Interviewer: How does a nanobody grip helices that mix greasy side chains with charged ones? That is the problem posed by this resolvase/invertase-type recombinase catalytic domain-containing protein from Actinomycetes.

The target is MSAEDWSPSDLPAVSYIRVAPTTTDEAAREVERQRAKIGLAADRLGLRMADEFVDVGYSGLSMDRPDLRRLLHHVTAHRVGFCVVATRDRLSEDPEDMADIDQAVDDALVAIVVAADHIGPERDGG

The starting nanobody is QVQLQESGGGLVQPGGSLRLSCAASGTTVSSSIMGWYRQAPGKERELVASIWRSGLTTYAESVEGRFTISRDNVKNTLYLQMNSLKPEDTAMYYCRDFSSNSWGQGTQVTVSS

Predicted starting complex, target first:
Amino acid sequence: MSAEDWSPSDLPAVSYIRVAPTTTDEAAREVERQRAKIGLAADRLGLRMADEFVDVGYSGLSMDRPDLRRLLHHVTAHRVGFCVVATRDRLSEDPEDMADIDQAVDDALVAIVVAADHIGPERDGG
Amino acid sequence: QVQLQESGGGLVQPGGSLRLSCAASGTTVSSSIMGWYRQAPGKERELVASIWRSGLTTYAESVEGRFTISRDNVKNTLYLQMNSLKPEDTAMYYCRDFSSNSWGQGTQVTVSS
């Protein structure tokens, strides 16, 4: 029995933001920078952004991140089409952990969208 | 062919505990993401807990702090320790092997005074 009755374009997208340990002011600016990149990519791709997961002050070398764990549970538990990150290393900087994340989201039929690959100057006039 | 067999369900009073087991064959519980799902009458099946190849675990908010997923790689068995059980935990509980998308037959947990 197929668990997927939807086309990918009908499914919601989620986002993940991670900022390494730094000062409070710089962390806030970095969160906004990542959020802006994700928003632009989502607009360009027509994604329906439903949830945002944020870990501030966490290393990409450890899976012990509260909102990463919530994200992974969420995309494993629900019908989600896309997980949008500013750059791929926001999900993990450890290759083995990244491979585990890749397998999990692939098993759930979730596409990872790297916002940096879809962002550029507005091209509608050009 | 992957086969999963749940056991350990039963009738328990609120505040009680149960440990569910899922014996696996045709797969290795440490080589895939494994999960426990539950389905109450009239509701959709929901993921309760998962354990990943790396040992990372995830939980639904409704059970976090009360339930613990674990595995025994020697016995090739997945477990769900359920503490502080509530009537709303009443459901048929299923284990799942994500890599093969295989499901067990389920074990009934009923929490009632």

Designer: Every structure and binding verdict here comes from computation, not experiment. Numbering runs sequentially along each chain, without an antibody scheme. Mutated residues are always the binder's, and the partners they touch are the target's. Each mutant builds on the incumbent, the best design so far.

Interviewer: Take asparagine in place of Arg53 and serine in place of Thr58, in CDR2. Arg53 forms a salt bridge with Asp100, and Thr58 hydrogen-bonds to His73. Does predicted binding rise?

Designer: No, it falls, and no reliable pose emerges. Losing the charge pair may matter, but the two mutations cannot be separated.

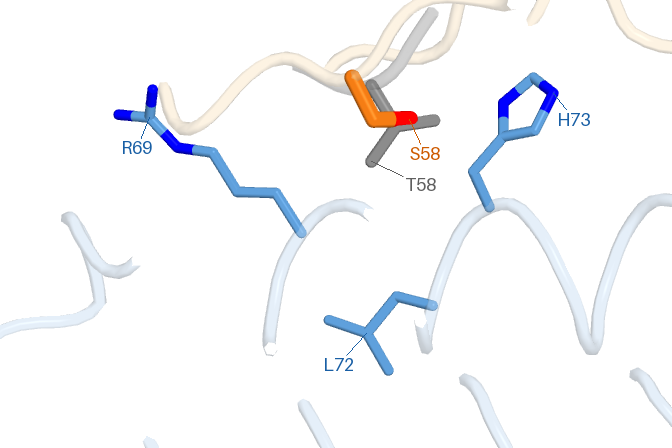
Serine in place of Thr58 near target Arg69, Leu72 and His73, with old side chains gray, new ones orange and target residues blue. Each close-up shows one of several predicted models, with close polar atoms joined by dashes; the discussion ignores those that don't recur across predictions.

Interviewer: Consider tyrosine in place of Trp52, arginine in place of Ser54 and aspartate in place of Asn101. Trp52 lies against Leu72, Asp100, Ile101 and Ala104, Ser54 grazes Asp100, and Asn101 has no steady partner. Is this predicted to bind better?

Designer: Yes, better, and it becomes the incumbent. Tyr52 keeps all but Ile101, Arg54 pairs with Asp94 and Asp97, and the binder's Asp101 stays unengaged. Charge pairing may help in this pose, though no mutation earns sole credit.

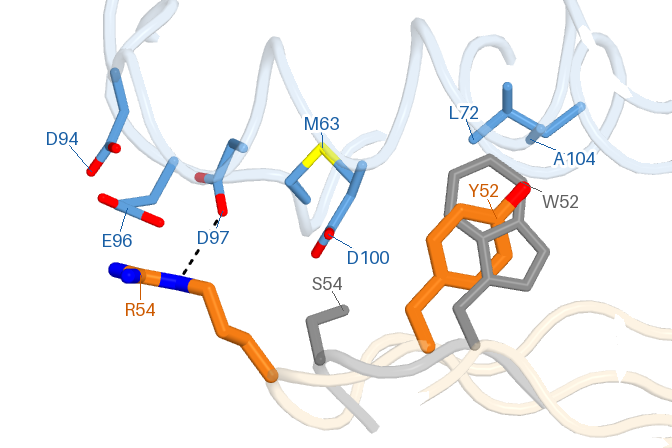
Tyrosine at 52 and arginine at 54, with target Leu72, Asp94, Asp97 and Ala104.

Interviewer: Take phenylalanine in place of Ile33, isoleucine in place of Leu56 and tyrosine in place of Phe98. Ile33 brushes Asp100, Gln103 and Ala104, Leu56 meets Met63 and Arg69, and Phe98 meets Thr76. Tighter or looser than the incumbent?

Designer: Much tighter, by prediction, and all three carry forward. Phe33 rests on Thr76 and Asp107, Ile56 on Met63, Leu72, Asp100 and Ile101, and Tyr98 on Thr76. Fuller burial of nonpolar surface probably contributes.

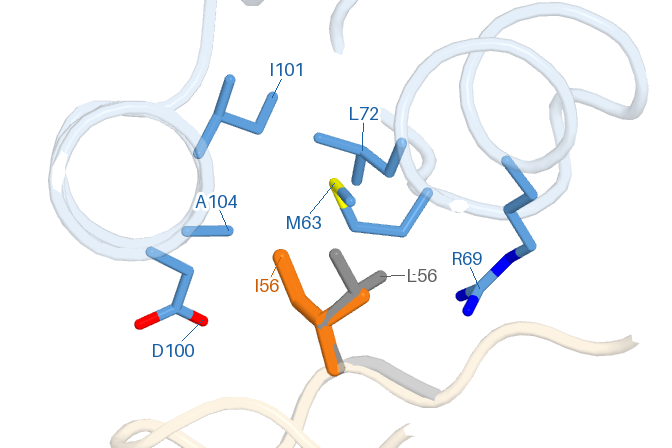
Isoleucine in place of Leu56 near target Met63, Leu72 and Ile101, with the old binder laid onto the new pose.

Interviewer: With tyrosine in place of that Ile56 and valine in place of Thr58, which touches Arg69, Leu72 and His73, is binding tightened or loosened?

Designer: Greatly loosened, the prediction suggests, with no dependable pose. A ring may be too bulky at 56.

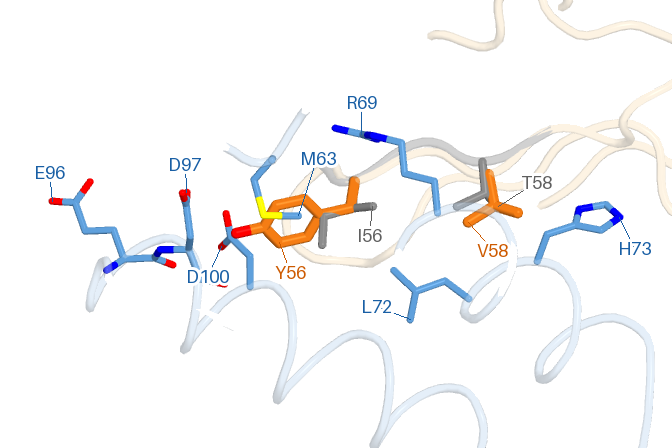
Tyrosine at 56 and valine at 58, overlaid on the earlier pose near target Met63, Leu72 and His73.

Interviewer: Consider asparagine in place of Ser50, valine in place of Ile56 and histidine in place of Tyr59. Ser50 only skims Thr76, and Tyr59 His73. Does modelled binding rise?

Designer: No, it falls sharply, and the pose shifts. His59 gains a backbone hydrogen bond to His73, but Val56 sits on Met63, Asp64 and Arg69, and Phe33 leaves Thr76 and Asp107. Valine may be too short to anchor the loop.

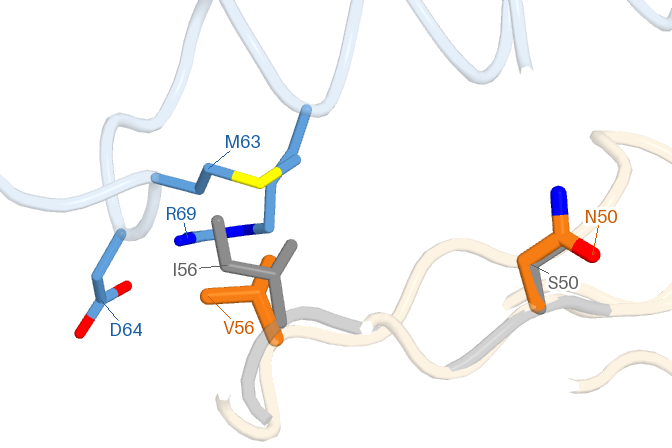
Valine at 56 and asparagine at 50, with target Met63, Asp64 and Arg69 and the old binder laid onto the new pose.

Interviewer: Take glutamine in place of Phe33, tyrosine in place of Arg53 and lysine in place of Ile56. Arg53 now touches Gln103 and pairs with Asp107, while Phe33 and Ile56 pack as before. Is this the better predicted binder?

Designer: No, far worse, with no trustworthy pose. Making two greasy contacts polar while removing a salt bridge probably costs too much.

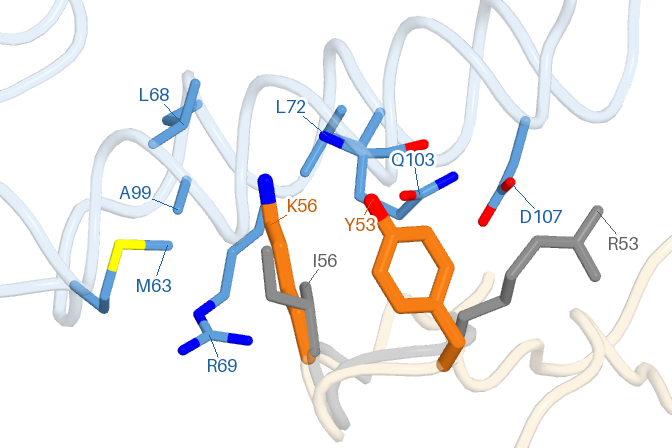
Lysine at 56 and tyrosine at 53, overlaid on the earlier pose near target Met63, Leu72 and Asp107.

Interviewer: What about tryptophan in place of Phe33, alanine in place of Ser50 and alanine in place of Tyr98? All three old residues border Thr76. Tighter or looser?

Designer: Far looser, as computed, and the placement is uncertain. Tryptophan might crowd Thr76 while alanine at 98 uncovers it.

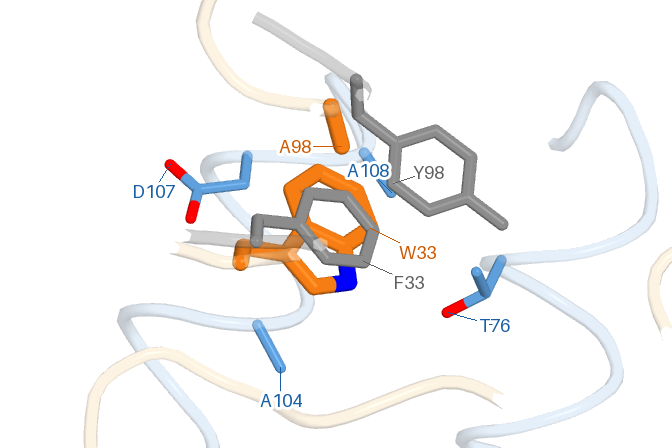
Tryptophan at 33 and alanine at 98, with target Thr76 and Asp107.

Interviewer: Take tyrosine in place of Phe33, proline in place of Arg53 and glycine in place of Arg54. Arg54 currently pairs with Asp100 and touches Ala99 and Gln103. Is binding tightened or loosened?

Designer: Loosened, going by the model. Tyr33 adds a hydrogen bond to Thr76, but Pro53 merely rests on Asp107 and Gly54 has no steady contact. Removing both charges beside an acidic helix may outweigh that gain.

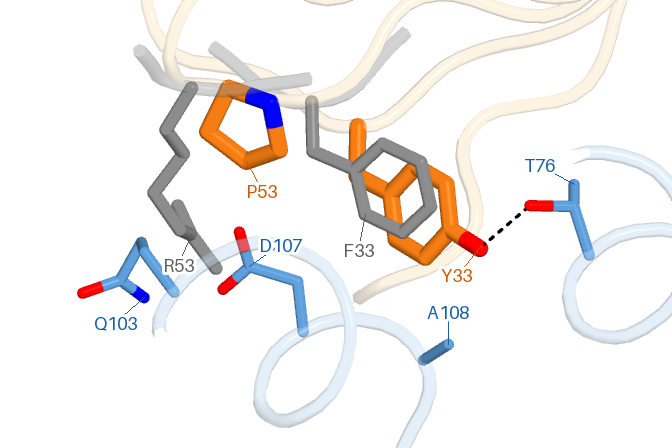
Tyrosine at 33 and proline at 53, with target Thr76, Gln103 and Asp107.

Interviewer: Consider lysine in place of Arg53, serine in place of Arg54 and arginine in place of Ile56, changing both salt-bridging residues and the contact with Met63. Does expected binding rise?

Designer: No, it drops steeply, leaving no credible pose. A charge at 56 probably suits its nonpolar neighbors poorly.

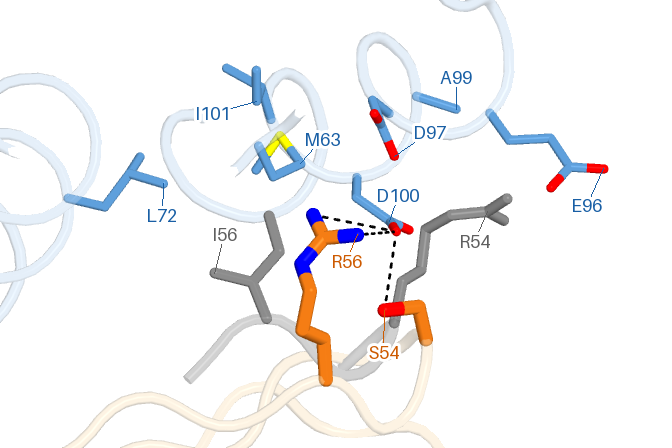
Arginine at 56 and serine at 54, with target Met63, Leu72 and Asp100.

Interviewer: Take serine in place of Phe33, phenylalanine in place of Tyr52 and lysine in place of Arg53. Tyr52 hydrogen-bonds to Thr76 and the Leu72 backbone, while the other two meet Asp107. Is this predicted to be better?

Designer: No, worse. Ser33 hydrogen-bonds to Asp107, but Phe52 keeps only its packing, and Lys53 engages Gln103 without a salt bridge. The tyrosine hydroxyl and arginine's broad charged tip may both matter.

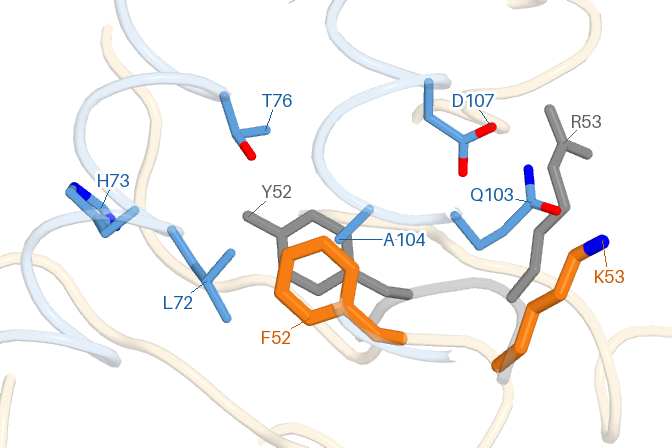
Phenylalanine at 52 and lysine at 53, with target Leu72, Thr76, Gln103 and Asp107.

Interviewer: Take tyrosine in place of Phe33, on Thr76, with leucine in place of Arg54, on Asp100. Tighter or looser than the incumbent?

Designer: Predicted far looser, with no settled pose. A large greasy group may sit badly among acids, though tyrosine could share the blame.

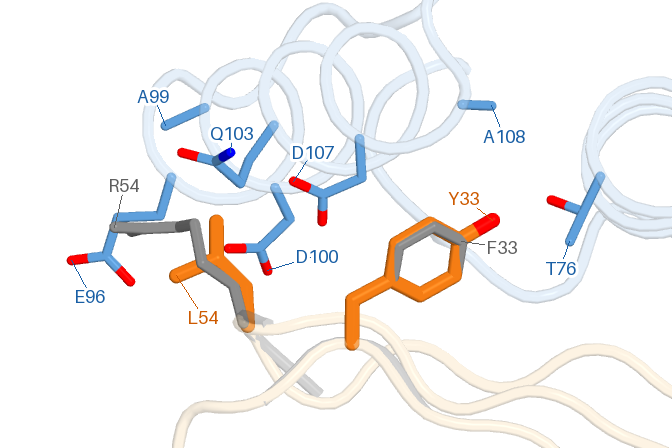
Tyrosine at 33 and leucine at 54, overlaid on the earlier pose near target Thr76, Asp100 and Asp107.

Interviewer: Consider tyrosine in place of Phe33, histidine in place of Ile56 and leucine in place of Tyr59, whose partners include Thr76, Met63 and, faintly, His73, respectively. Is binding tightened or loosened?

Designer: Strongly loosened in the model, which cannot place it reliably. A polar ring may not reproduce isoleucine's fit.

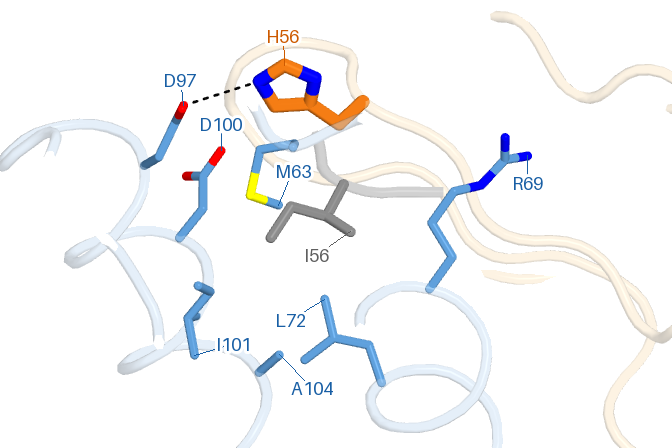
Histidine in place of Ile56, with target Met63, Leu72 and Ile101.

Interviewer: Take alanine in place of Arg54 and serine in place of Thr58. Arg54 pairs with Asp100, and Thr58 lies against Arg69, Leu72 and His73. Does predicted binding rise?

Designer: Yes, it rises, giving a new incumbent. Ala54 touches Asp100 and makes a backbone hydrogen bond to Gln103, and Ser58 keeps Leu72 and His73. The binder's Arg53 gains a salt bridge to Asp106, though its Glu61 loses one to Arg70. Smaller side chains may let the loop settle, and the charge at 54 appears dispensable.

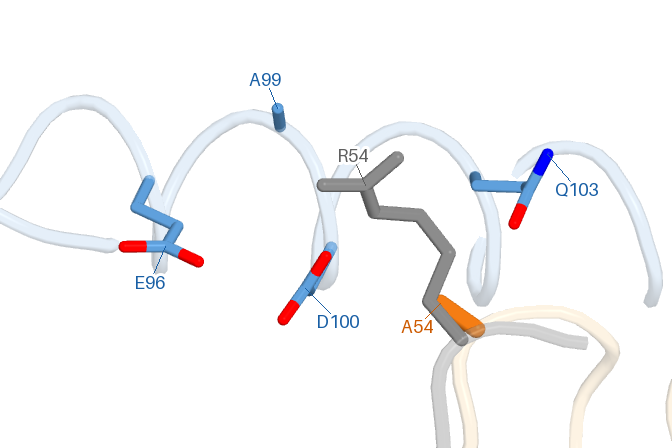
Alanine in place of Arg54, with target Ala99, Asp100 and Gln103.

Interviewer: Consider leucine in place of Tyr52, phenylalanine in place of Ile56 and threonine in place of Tyr59. Tyr52 bonds to Leu72 and Thr76, Ile56 touches Met63, Asp100 and Ile101, and Tyr59 grazes His73. Is this the better predicted binder?

Designer: No, much worse, without a convincing pose. Leucine cannot make the hydroxyl's bonds, and a ring may overfill position 56.

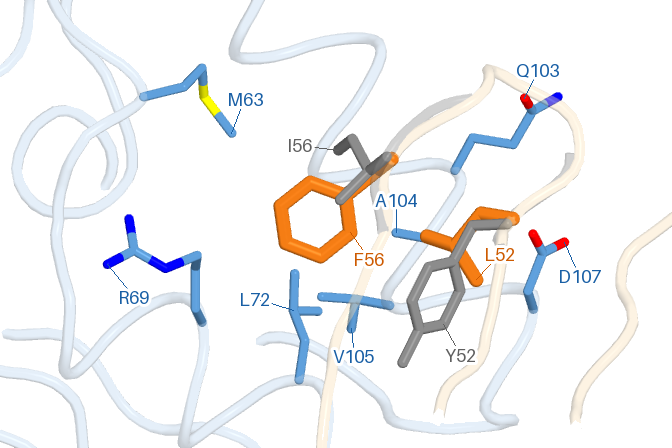
Phenylalanine at 56 and leucine at 52, overlaid on the earlier pose near target Met63, Leu72 and Ala104.

Interviewer: Take arginine in place of Ser50, glutamate in place of Arg53 and methionine in place of Ala54. These sit by Thr76, the Asp106 and Asp107 pair, and Asp100, respectively. Tighter or looser?

Designer: Much looser, by computation, with no reliable placement. Glutamate would likely repel both aspartates, and the added bulk may compound that.

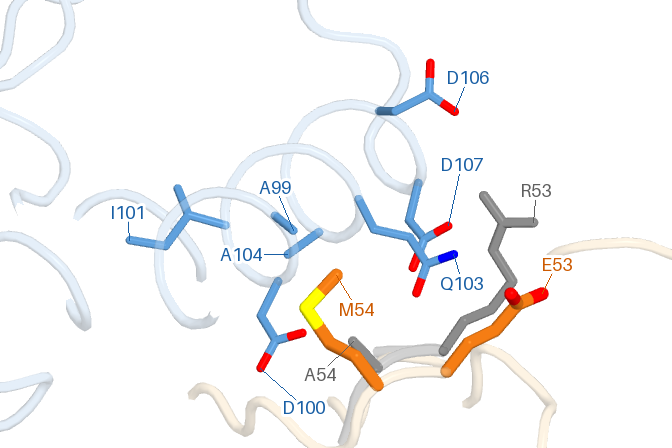
Glutamate at 53 and methionine at 54, overlaid on the earlier pose near target Asp100, Asp106 and Asp107.

Interviewer: With asparagine in place of Ser32, which has no steady partner, and tyrosine in place of Ser58, on Leu72 and His73, is binding tightened or loosened?

Designer: Expected to be greatly loosened, and the pose is unresolved. There may be no room for a ring at 58.

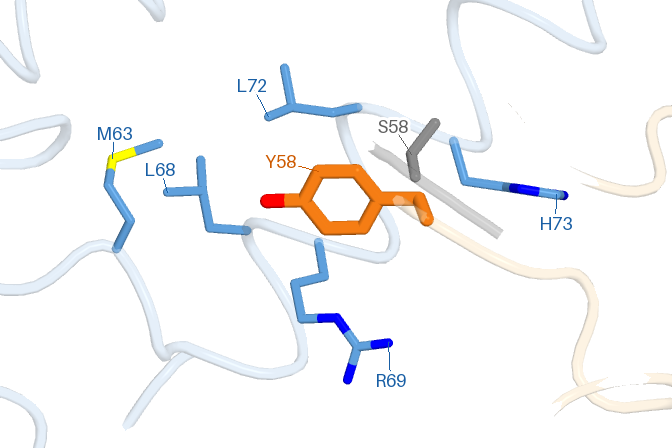
Tyrosine in place of Ser58, with target Arg69, Leu72 and His73.

Interviewer: Take leucine in place of Phe33, on Thr76 and Asp107, and asparagine in place of Ile56, on Met63 and Ile101. Does modelled binding rise?

Designer: No, it falls far, with no dependable pose. Both nonpolar contacts are plausibly weakened.

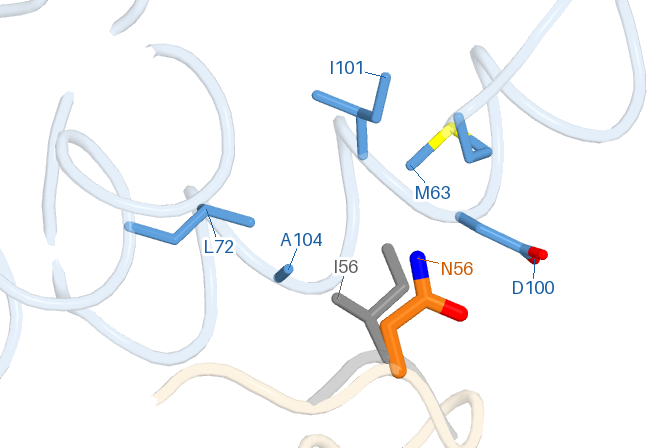
Asparagine in place of Ile56, overlaid on the earlier pose near target Met63, Leu72 and Ile101.

Interviewer: Which design comes out best?

Designer: The mutant that brings in Ala54 and Ser58, with a confidently modelled interface and far better predicted binding than the start.

Its sequence is QVQLQESGGGLVQPGGSLRLSCAASGTTVSSSFMGWYRQAPGKERELVASIYRAGITSYAESVEGRFTISRDNVKNTLYLQMNSLKPEDTAMYYCRDYSSDSWGQGTQVTVSS

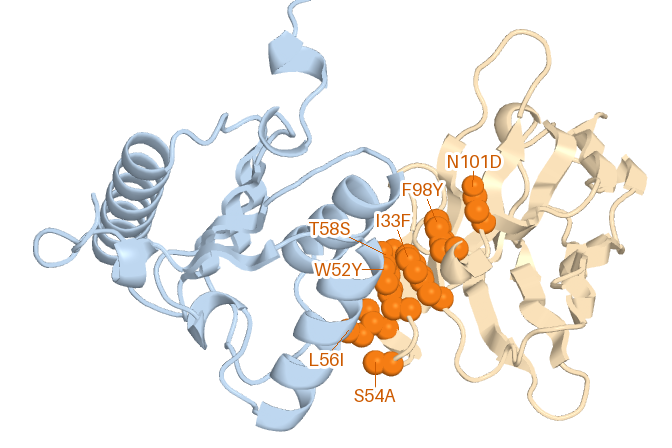
The whole final complex, target pale blue and binder pale orange, with side chains that differ from the start as orange spheres.

Interviewer: What does this target want from a binder?

Designer: The predictions favor isoleucine at binder position 56 against target Met63 and Ile101, phenylalanine at 33 and tyrosine at 98 around Thr76, and tyrosine at 52 bonding to Leu72 and Thr76. They favor arginine at 53 facing Asp106 and Asp107, and small residues at 54 and 58, while framework Leu47 and Ala60 hold target His73. They disfavor rings, polar groups or shortening at 56, loss of arginine at 53, large greasy groups at 54 and a ring at 58. Since the mutations always come in groups, each preference remains an inference.